# Reshaping a nanobody against Paramecium profilin

We began with a 114-residue nanobody set against Paramecium profilin.

Target: MDYINFLKEDNAVDQVLVQFNEQIDSTFQQQNLQEQIEDISRDLSKPLVIDEKVYYTVHQTPWHLVTQKGGCCIIKKEGVLVIASYDETKGQNPSRFRRRMSLLDKII

Starting nanobody: QVQLVESGGGLVQAGGSLRLSCAASGSIADFFLAGWYRQAPGKQRELVAAIMSSGRISYADSVKGRFTLSRDNAKNTVYLQMNSLKPEDTAVYYCNVRGHGSYWGQGTQVTVSS

Predicted structure:
Amino acid sequence: MDYINFLKEDNAVDQVLVQFNEQIDSTFQQQNLQEQIEDISRDLSKPLVIDEKVYYTVHQTPWHLVTQKGGCCIIKKEGVLVIASYDETKGQNPSRFRRRMSLLDKII
Amino acid sequence: QVQLVESGGGLVQAGGSLRLSCAASGSIADFFLAGWYRQAPGKQRELVAAIMSSGRISYADSVKGRFTLSRDNAKNTVYLQMNSLKPEDTAVYYCNVRGHGSYWGQGTQVTVSS
Repeated sequence: MDYINFLKEDNAVDQVLVQFNEQIDSTFQQQNLQEQIEDISRDLSKPLVIDEKVYYTVHQTPWHLVTQKGGCCIIKKEGVLVIASYDETKGQNPSRFRRRMSLLDKII
Repeated sequence: QVQLVESGGGLVQAGGSLRLSCAASGSIADFFLAGWYRQAPGKQRELVAAIMSSGRISYADSVKGRFTLSRDNAKNTVYLQMNSLKPEDTAVYYCNVRGHGSYWGQGTQVTVSS
């Protein structure tokens, strides 16, 4: 099953990165995000910058970040990193996004 | 839920080969990750090889070029072909499937004698 396609159903998610160890599947244009995630883990005031958008953490459990008219979620679990975004200008809904990410967290 | 049956372990001389099989009661193609971990006595469990649902495979550095992971979706089975075995490959090998929870086999012993 392609979890990237599952996450993007119902226009819930804009872009997604799934990483396991050195293997990365991503729809983001920017692919190397690991150093930023580590930096933000040490200092949550630091922004996450992806594809010219700037996101700031609003809470850590679950790990959600916001930008103007959008947001993203980070999941780290047993060697897996997931980063997913939504964009309200594309009709994506934060409630639908958060529900989809909660389902993924229970799956992985 | 998912039940995993491991087979193919045993005793082999260094330089030999073994093929491990892990048969699942559910579809492995529907899971996020499937693969093999190993644990030697007194050591932490470590990844050997795993395949993502996308088809990407991650191998431990110590087994690259010697071990090959493959998947047969029609048989709901994951295989680990282990060639050029070394004494340091001696461990209990565990099948792991993740997707709707994390499922582990009971383990199969691989012993490589010098």

The structures and binding effects that follow came from calculation, with nothing measured. Residues are numbered sequentially along each chain, without an antibody scheme.

The nanobody's L33 (CDR1), L47 (framework), A50, M52 and S58 (CDR2) surrounded F20 on a profilin strand. Its F32 lay against the target's Y3, V18, V80 and I108. CDR2 made polar contacts along target residues 21 to 25, while CDR3 reached K77, E78 and I107.

Each mutant was built from and compared with the template, the best design so far.

## 1. G99M

G99M, in CDR3, was predicted to be very harmful. The glycine had only grazed the target's I107, and with methionine the nanobody could not be placed reliably. There may have been little room for a side chain.

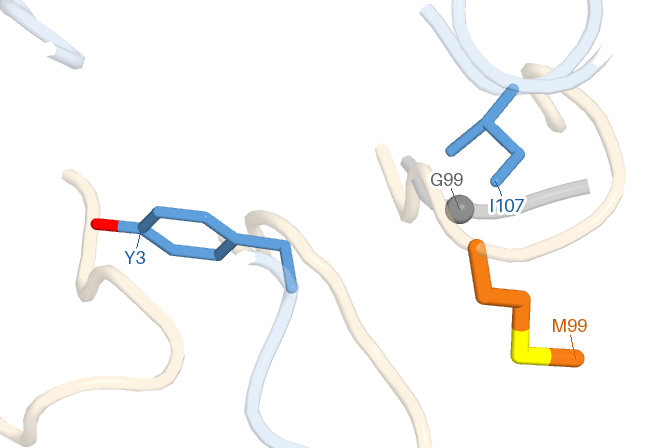
G99M near target Y3 and I107, with the old side chain gray, the new one orange and target residues blue. Here and below, any dashes link polar atoms that lie close in one sampled model; the description keeps to bonds found in a majority of the models.

## 2. R56Y and H100D

R56Y in CDR2 with H100D in CDR3 made binding far less likely, by the model, and left the pose uncertain. Tyrosine could not keep R56's salt bridge to target D25, and aspartate put a charge where H100 had met the greasy I107. Either could have been responsible.

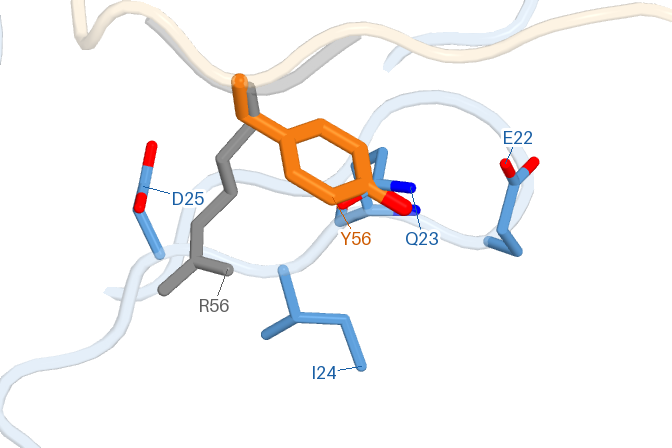
R56Y laid onto the earlier pose, beside target E22, Q23, I24 and D25.

## 3. F32L and R56S

F32L in CDR1 with R56S in CDR2 was expected to help greatly, and this mutant became the template. Leucine kept the target's Y3, V18 and V80 but let go of I108. Serine touched only Q23, surrendering contact with I24 and the D25 salt bridge.

Elsewhere, the binder's M52 reached Q23 and D25, and its S53 hydrogen-bonded to Y3's backbone. R98 lost its salt bridge to target E78, and H100 moved from I107 to Y3 and F6. Smaller side chains perhaps let the loops settle better, though neither mutation could be credited alone.

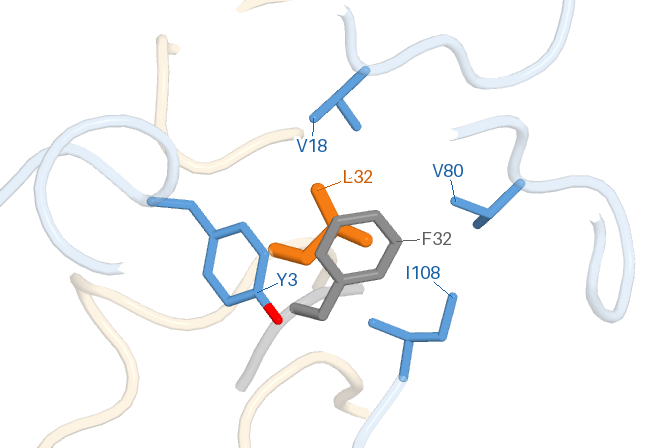
F32L among target Y3, V18, V80 and I108.

## 4. L33D

The CDR1 mutation L33D was expected to hurt. Leucine had rested against target F20; aspartate still touched it and added a hydrogen bond to Y3, but the pose shifted. Despite new contacts elsewhere, the binder's L32 left V80 and its M52 left V18 and Q23. A charge probably suited this hydrophobic patch poorly.

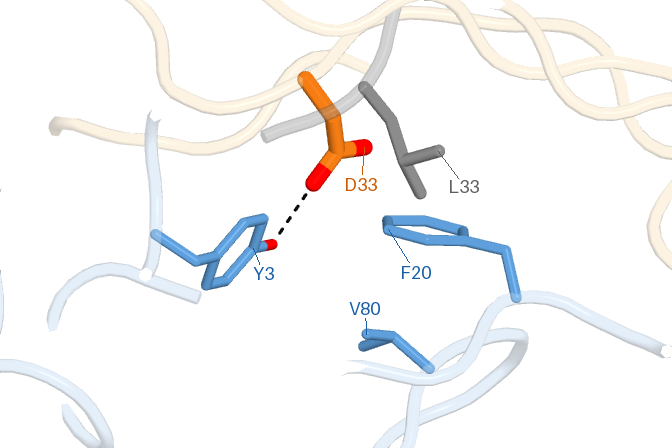
L33D with target Y3, F20 and V80.

## 5. L33F and G99R

With L33F in CDR1 and G99R in CDR3, binding was far less likely, by the model, and no dependable pose emerged. L33 had met target F20, while G99's backbone had hydrogen-bonded to Y3 and I107. Both replacements added bulk, so crowding at either site was plausible.

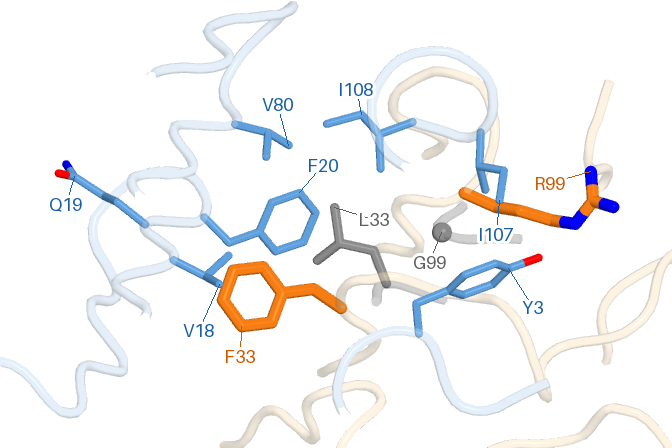
L33F and G99R around target Y3, V18, F20, V80 and I107.

## 6. L32F and S58E

Pairing L32F in CDR1 with S58E in CDR2 was predicted to do great harm, leaving the placement unresolved. The ring returned to the patch of target Y3, V18 and V80. Glutamate replaced a serine that had hydrogen-bonded to N21 and E22, and might have been repelled by E22.

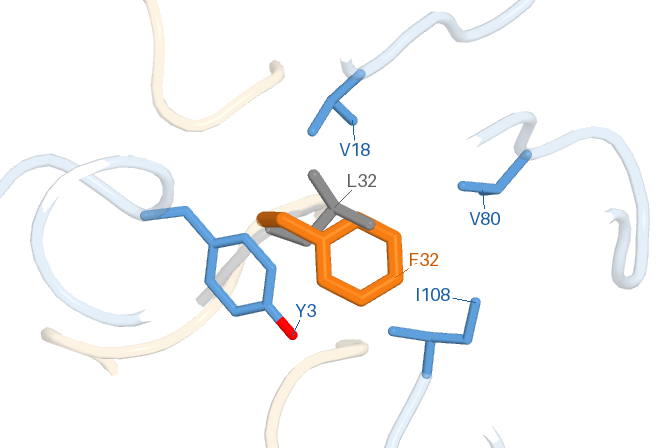
L32F laid onto the earlier pose, among target Y3, V18, V80 and I108.

## 7. L33P

L33P was expected to hurt badly, and the model found no convincing pose. Proline lacks leucine's reach toward target F20 and constrains the backbone, so it may have distorted CDR1 as well.

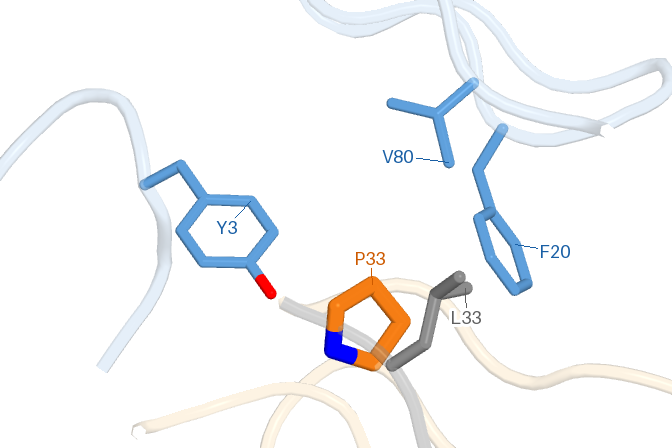
L33P near target Y3, F20 and V80.

## 8. R98S

The CDR3 mutant R98S was much less likely to bind, by the model, with no trustworthy placement. Arginine had lain along target E78 and hydrogen-bonded to the backbones of K77, E78 and I108. Serine was presumably too short to span them.

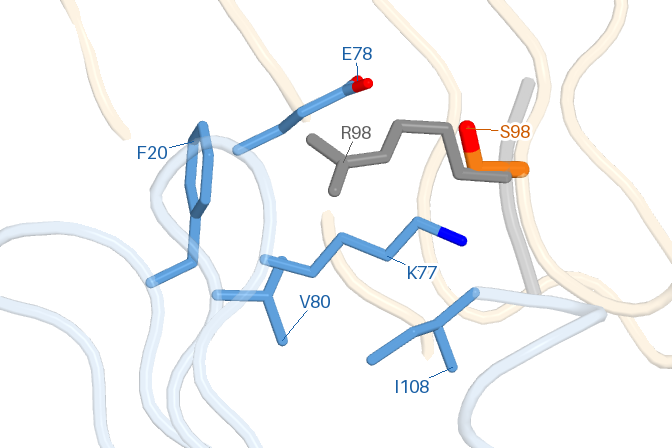
R98S laid onto the earlier pose, near target K77, E78 and I108.

## 9. H100Y and G101D

Two CDR3 mutations, H100Y and G101D, were together predicted to be very harmful, and the pose became doubtful. H100 had leaned on the target's helical Y3 and F6, while G101 had made a backbone-to-backbone hydrogen bond with I107. A larger ring or a new charge could have upset this close approach.

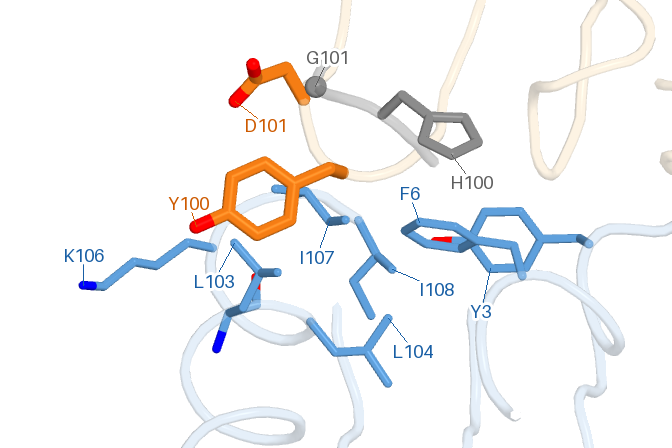
H100Y and G101D laid onto the earlier pose, by target Y3, F6 and I107.

## 10. S54G and G101L

S54G in CDR2 with G101L in CDR3 was expected to hurt severely; no pose stood out. The first removed the hydroxyl that had bonded to target D25. The second added bulk where the backbone met I107. Their effects could not be separated.

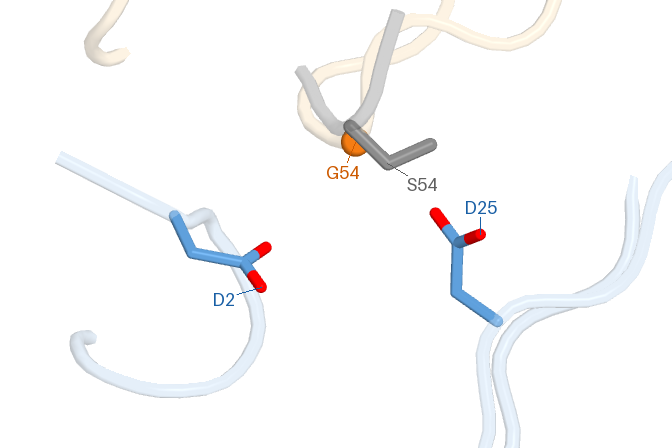
S54G laid onto the earlier pose, beside target D2 and D25.

## 11. L32I

Even L32I, a swap between isomers in CDR1, was predicted to be highly harmful, with no reliable pose. Leucine had fitted against target Y3, V18 and V80. Isoleucine branches nearer the backbone, which suggested that shape mattered as well as hydrophobicity.

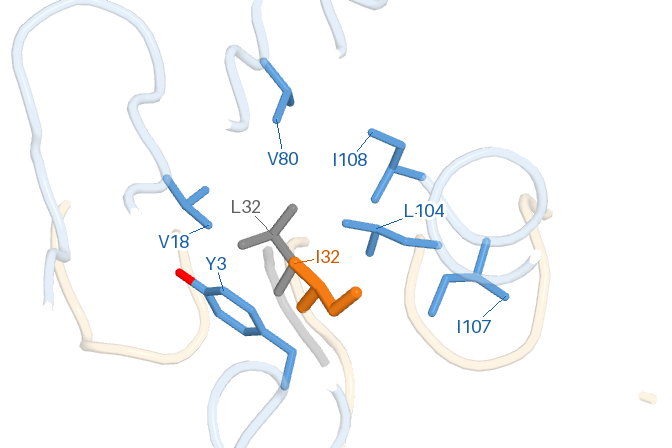
L32I among target Y3, V18, V80 and I108.

## 12. S58N

S58N, in CDR2, made binding much less likely, by the model, and the pose was left in doubt. Serine had touched target F20 while hydrogen-bonding to N21 and E22. Asparagine is also polar, but was perhaps too large for that turn.

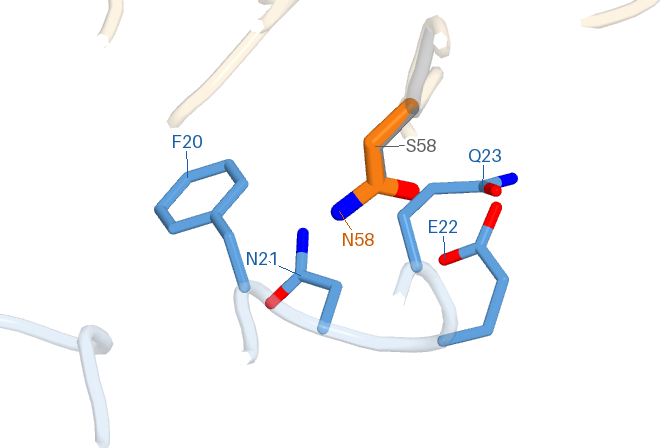
S58N laid onto the earlier pose, by target F20, N21, E22 and Q23.

## 13. F31Y and L32F

In CDR1, F31Y with L32F was expected to do serious harm and gave no credible pose. F31 had merely brushed target Y3, whereas L32 had nestled against Y3, V18 and V80. Suspicion fell on the bulkier ring at 32, but that reversal was never tested alone.

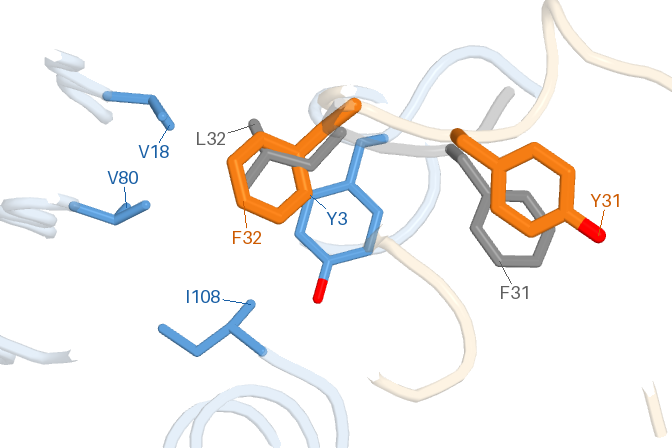
F31Y and L32F near target Y3, V18, V80 and I108.

## 14. G99W and H100I

G99W with H100I, both in CDR3, was predicted to be very harmful. Tryptophan lay against target Y3 and F6, but glycine's backbone bonds to Y3 and I107 vanished. Isoleucine kept F6 and traded Y3 for I107.

The binder's S53 and S54 also lost their hydrogen bonds, and its D30 approached the like-charged target D2. The new packing apparently could not repay those costs.

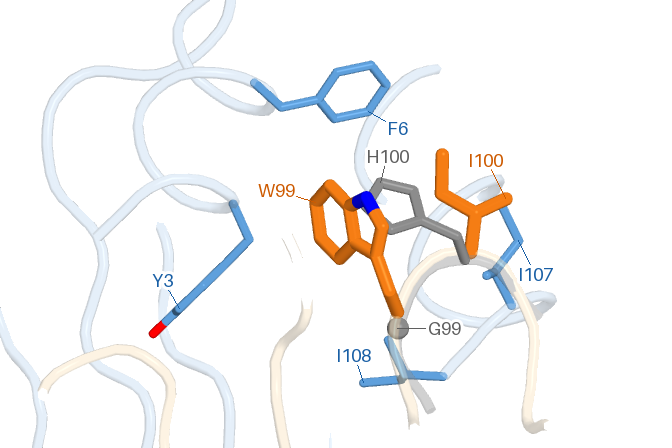
G99W and H100I against target Y3, F6, I107 and I108.

## 15. S54R

S54R, in CDR2, was expected to help, and it was carried into the template. Serine had hydrogen-bonded to target D25. Arginine lay along D2, I4 and D25 and formed a salt bridge with D2. A long, positive side chain seemed well matched to this acidic corner.

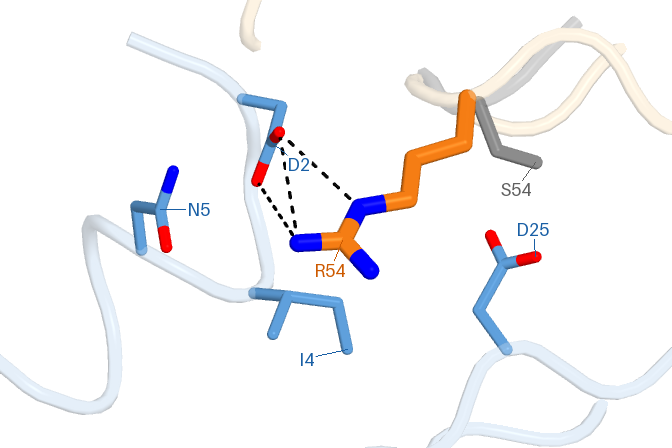
S54R with target D2, I4, N5 and D25.

## 16. G101T

The CDR3 mutant G101T was far less likely to bind, by the model, and could not be positioned with confidence. Glycine's backbone had bonded to that of target I107. As with aspartate and leucine earlier, a side chain may have crowded the contact or restricted the loop.

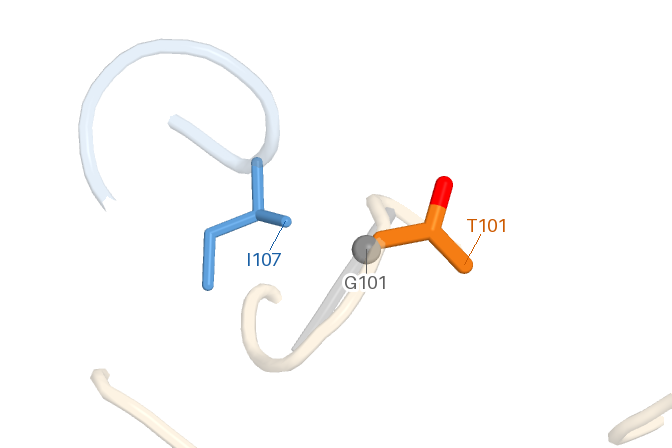
G101T beside target I107.

## 17. R54Y

R54Y, in CDR2, was predicted to hurt greatly. Tyrosine still touched target D2 and D25, but lost I4 and the salt bridge. The binder's S53 also stopped resting against Y3, and its I57 lost a backbone hydrogen bond to Q23. Arginine's charge and flexibility probably mattered more than its size.

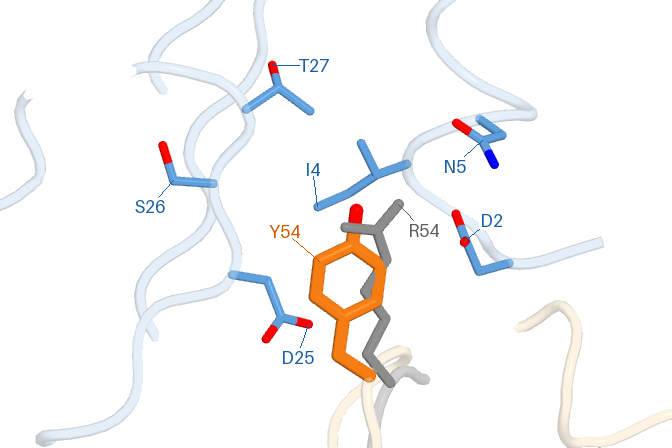
R54Y near target D2, I4, N5 and D25.

## 18. Y59F and G99E

Y59F in CDR2 with G99E in CDR3 was expected to be very harmful, leaving no clear pose. Y59 had only skimmed target E22, while G99's backbone had bonded to Y3. Given the earlier results at 99, glutamate was the likelier cause, though it was not isolated.

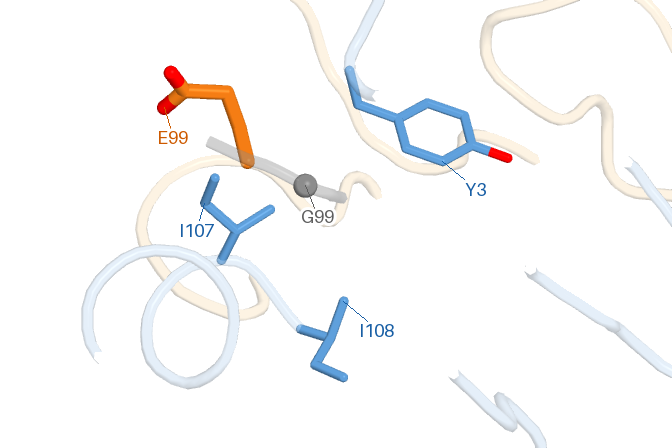
G99E near target Y3, I107 and I108.

## 19. R98Q and G99L

R98Q with G99L, in CDR3, made binding far less likely, by the model, and the placement was uncertain. Glutamine lacked the reach and charge of the arginine that had bonded to the backbones of target K77, E78 and I108. Leucine added bulk where glycine had bonded to Y3. Both may have contributed.

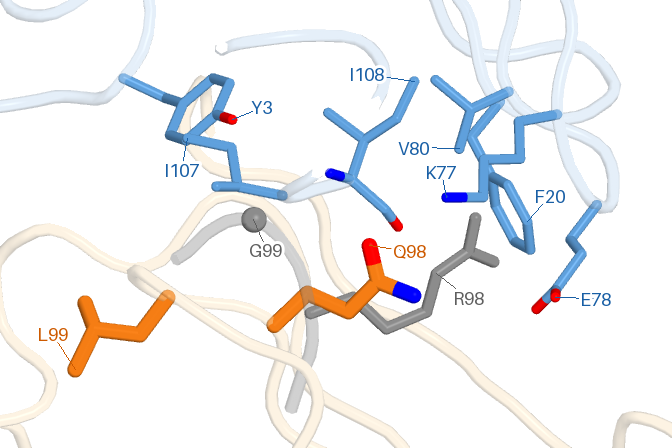
R98Q and G99L laid onto the earlier pose, near target Y3, K77, E78 and I108.

## What this target wants

The best design carried F32L, S54R and R56S. It was predicted to be far more likely to bind than the start, with a confidently modelled interface.

Final nanobody: QVQLVESGGGLVQAGGSLRLSCAASGSIADFLLAGWYRQAPGKQRELVAAIMSRGSISYADSVKGRFTLSRDNAKNTVYLQMNSLKPEDTAVYYCNVRGHGSYWGQGTQVTVSS

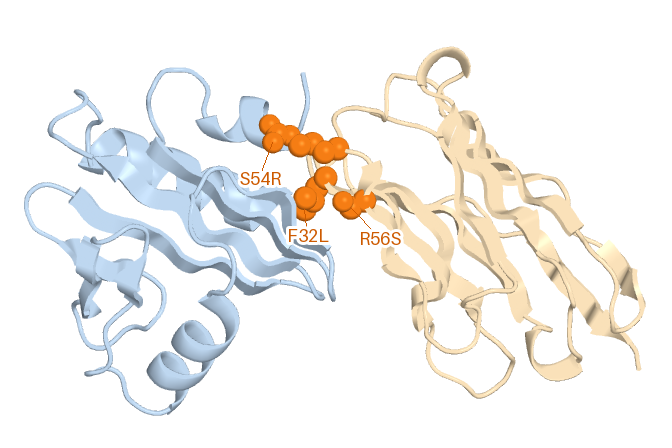
The whole final complex, with the target pale blue, the binder pale orange and the changed side chains as orange spheres.

The predictions favored a hydrophobic center: the binder's L32 against target Y3, V18, V80 and I108, and its L33, L47 and A50 around F20. In CDR2 they favored arginine at 54 for the acidic D2 and D25, and serine at 58 for N21 and E22. Serine at 56 was favored too, though it arrived together with L32.

In CDR3, they favored a long arginine at 98 to reach the target's backbone, and glycines at 99 and 101, whose own backbones bonded to Y3 and I107. H100 lay between them against Y3 and F6, but was never changed alone.

The predictions argued against side chains at 99 or 101, shortening 98, enlarging 58, isoleucine at 32, aspartate or proline at 33, and tyrosine at 54.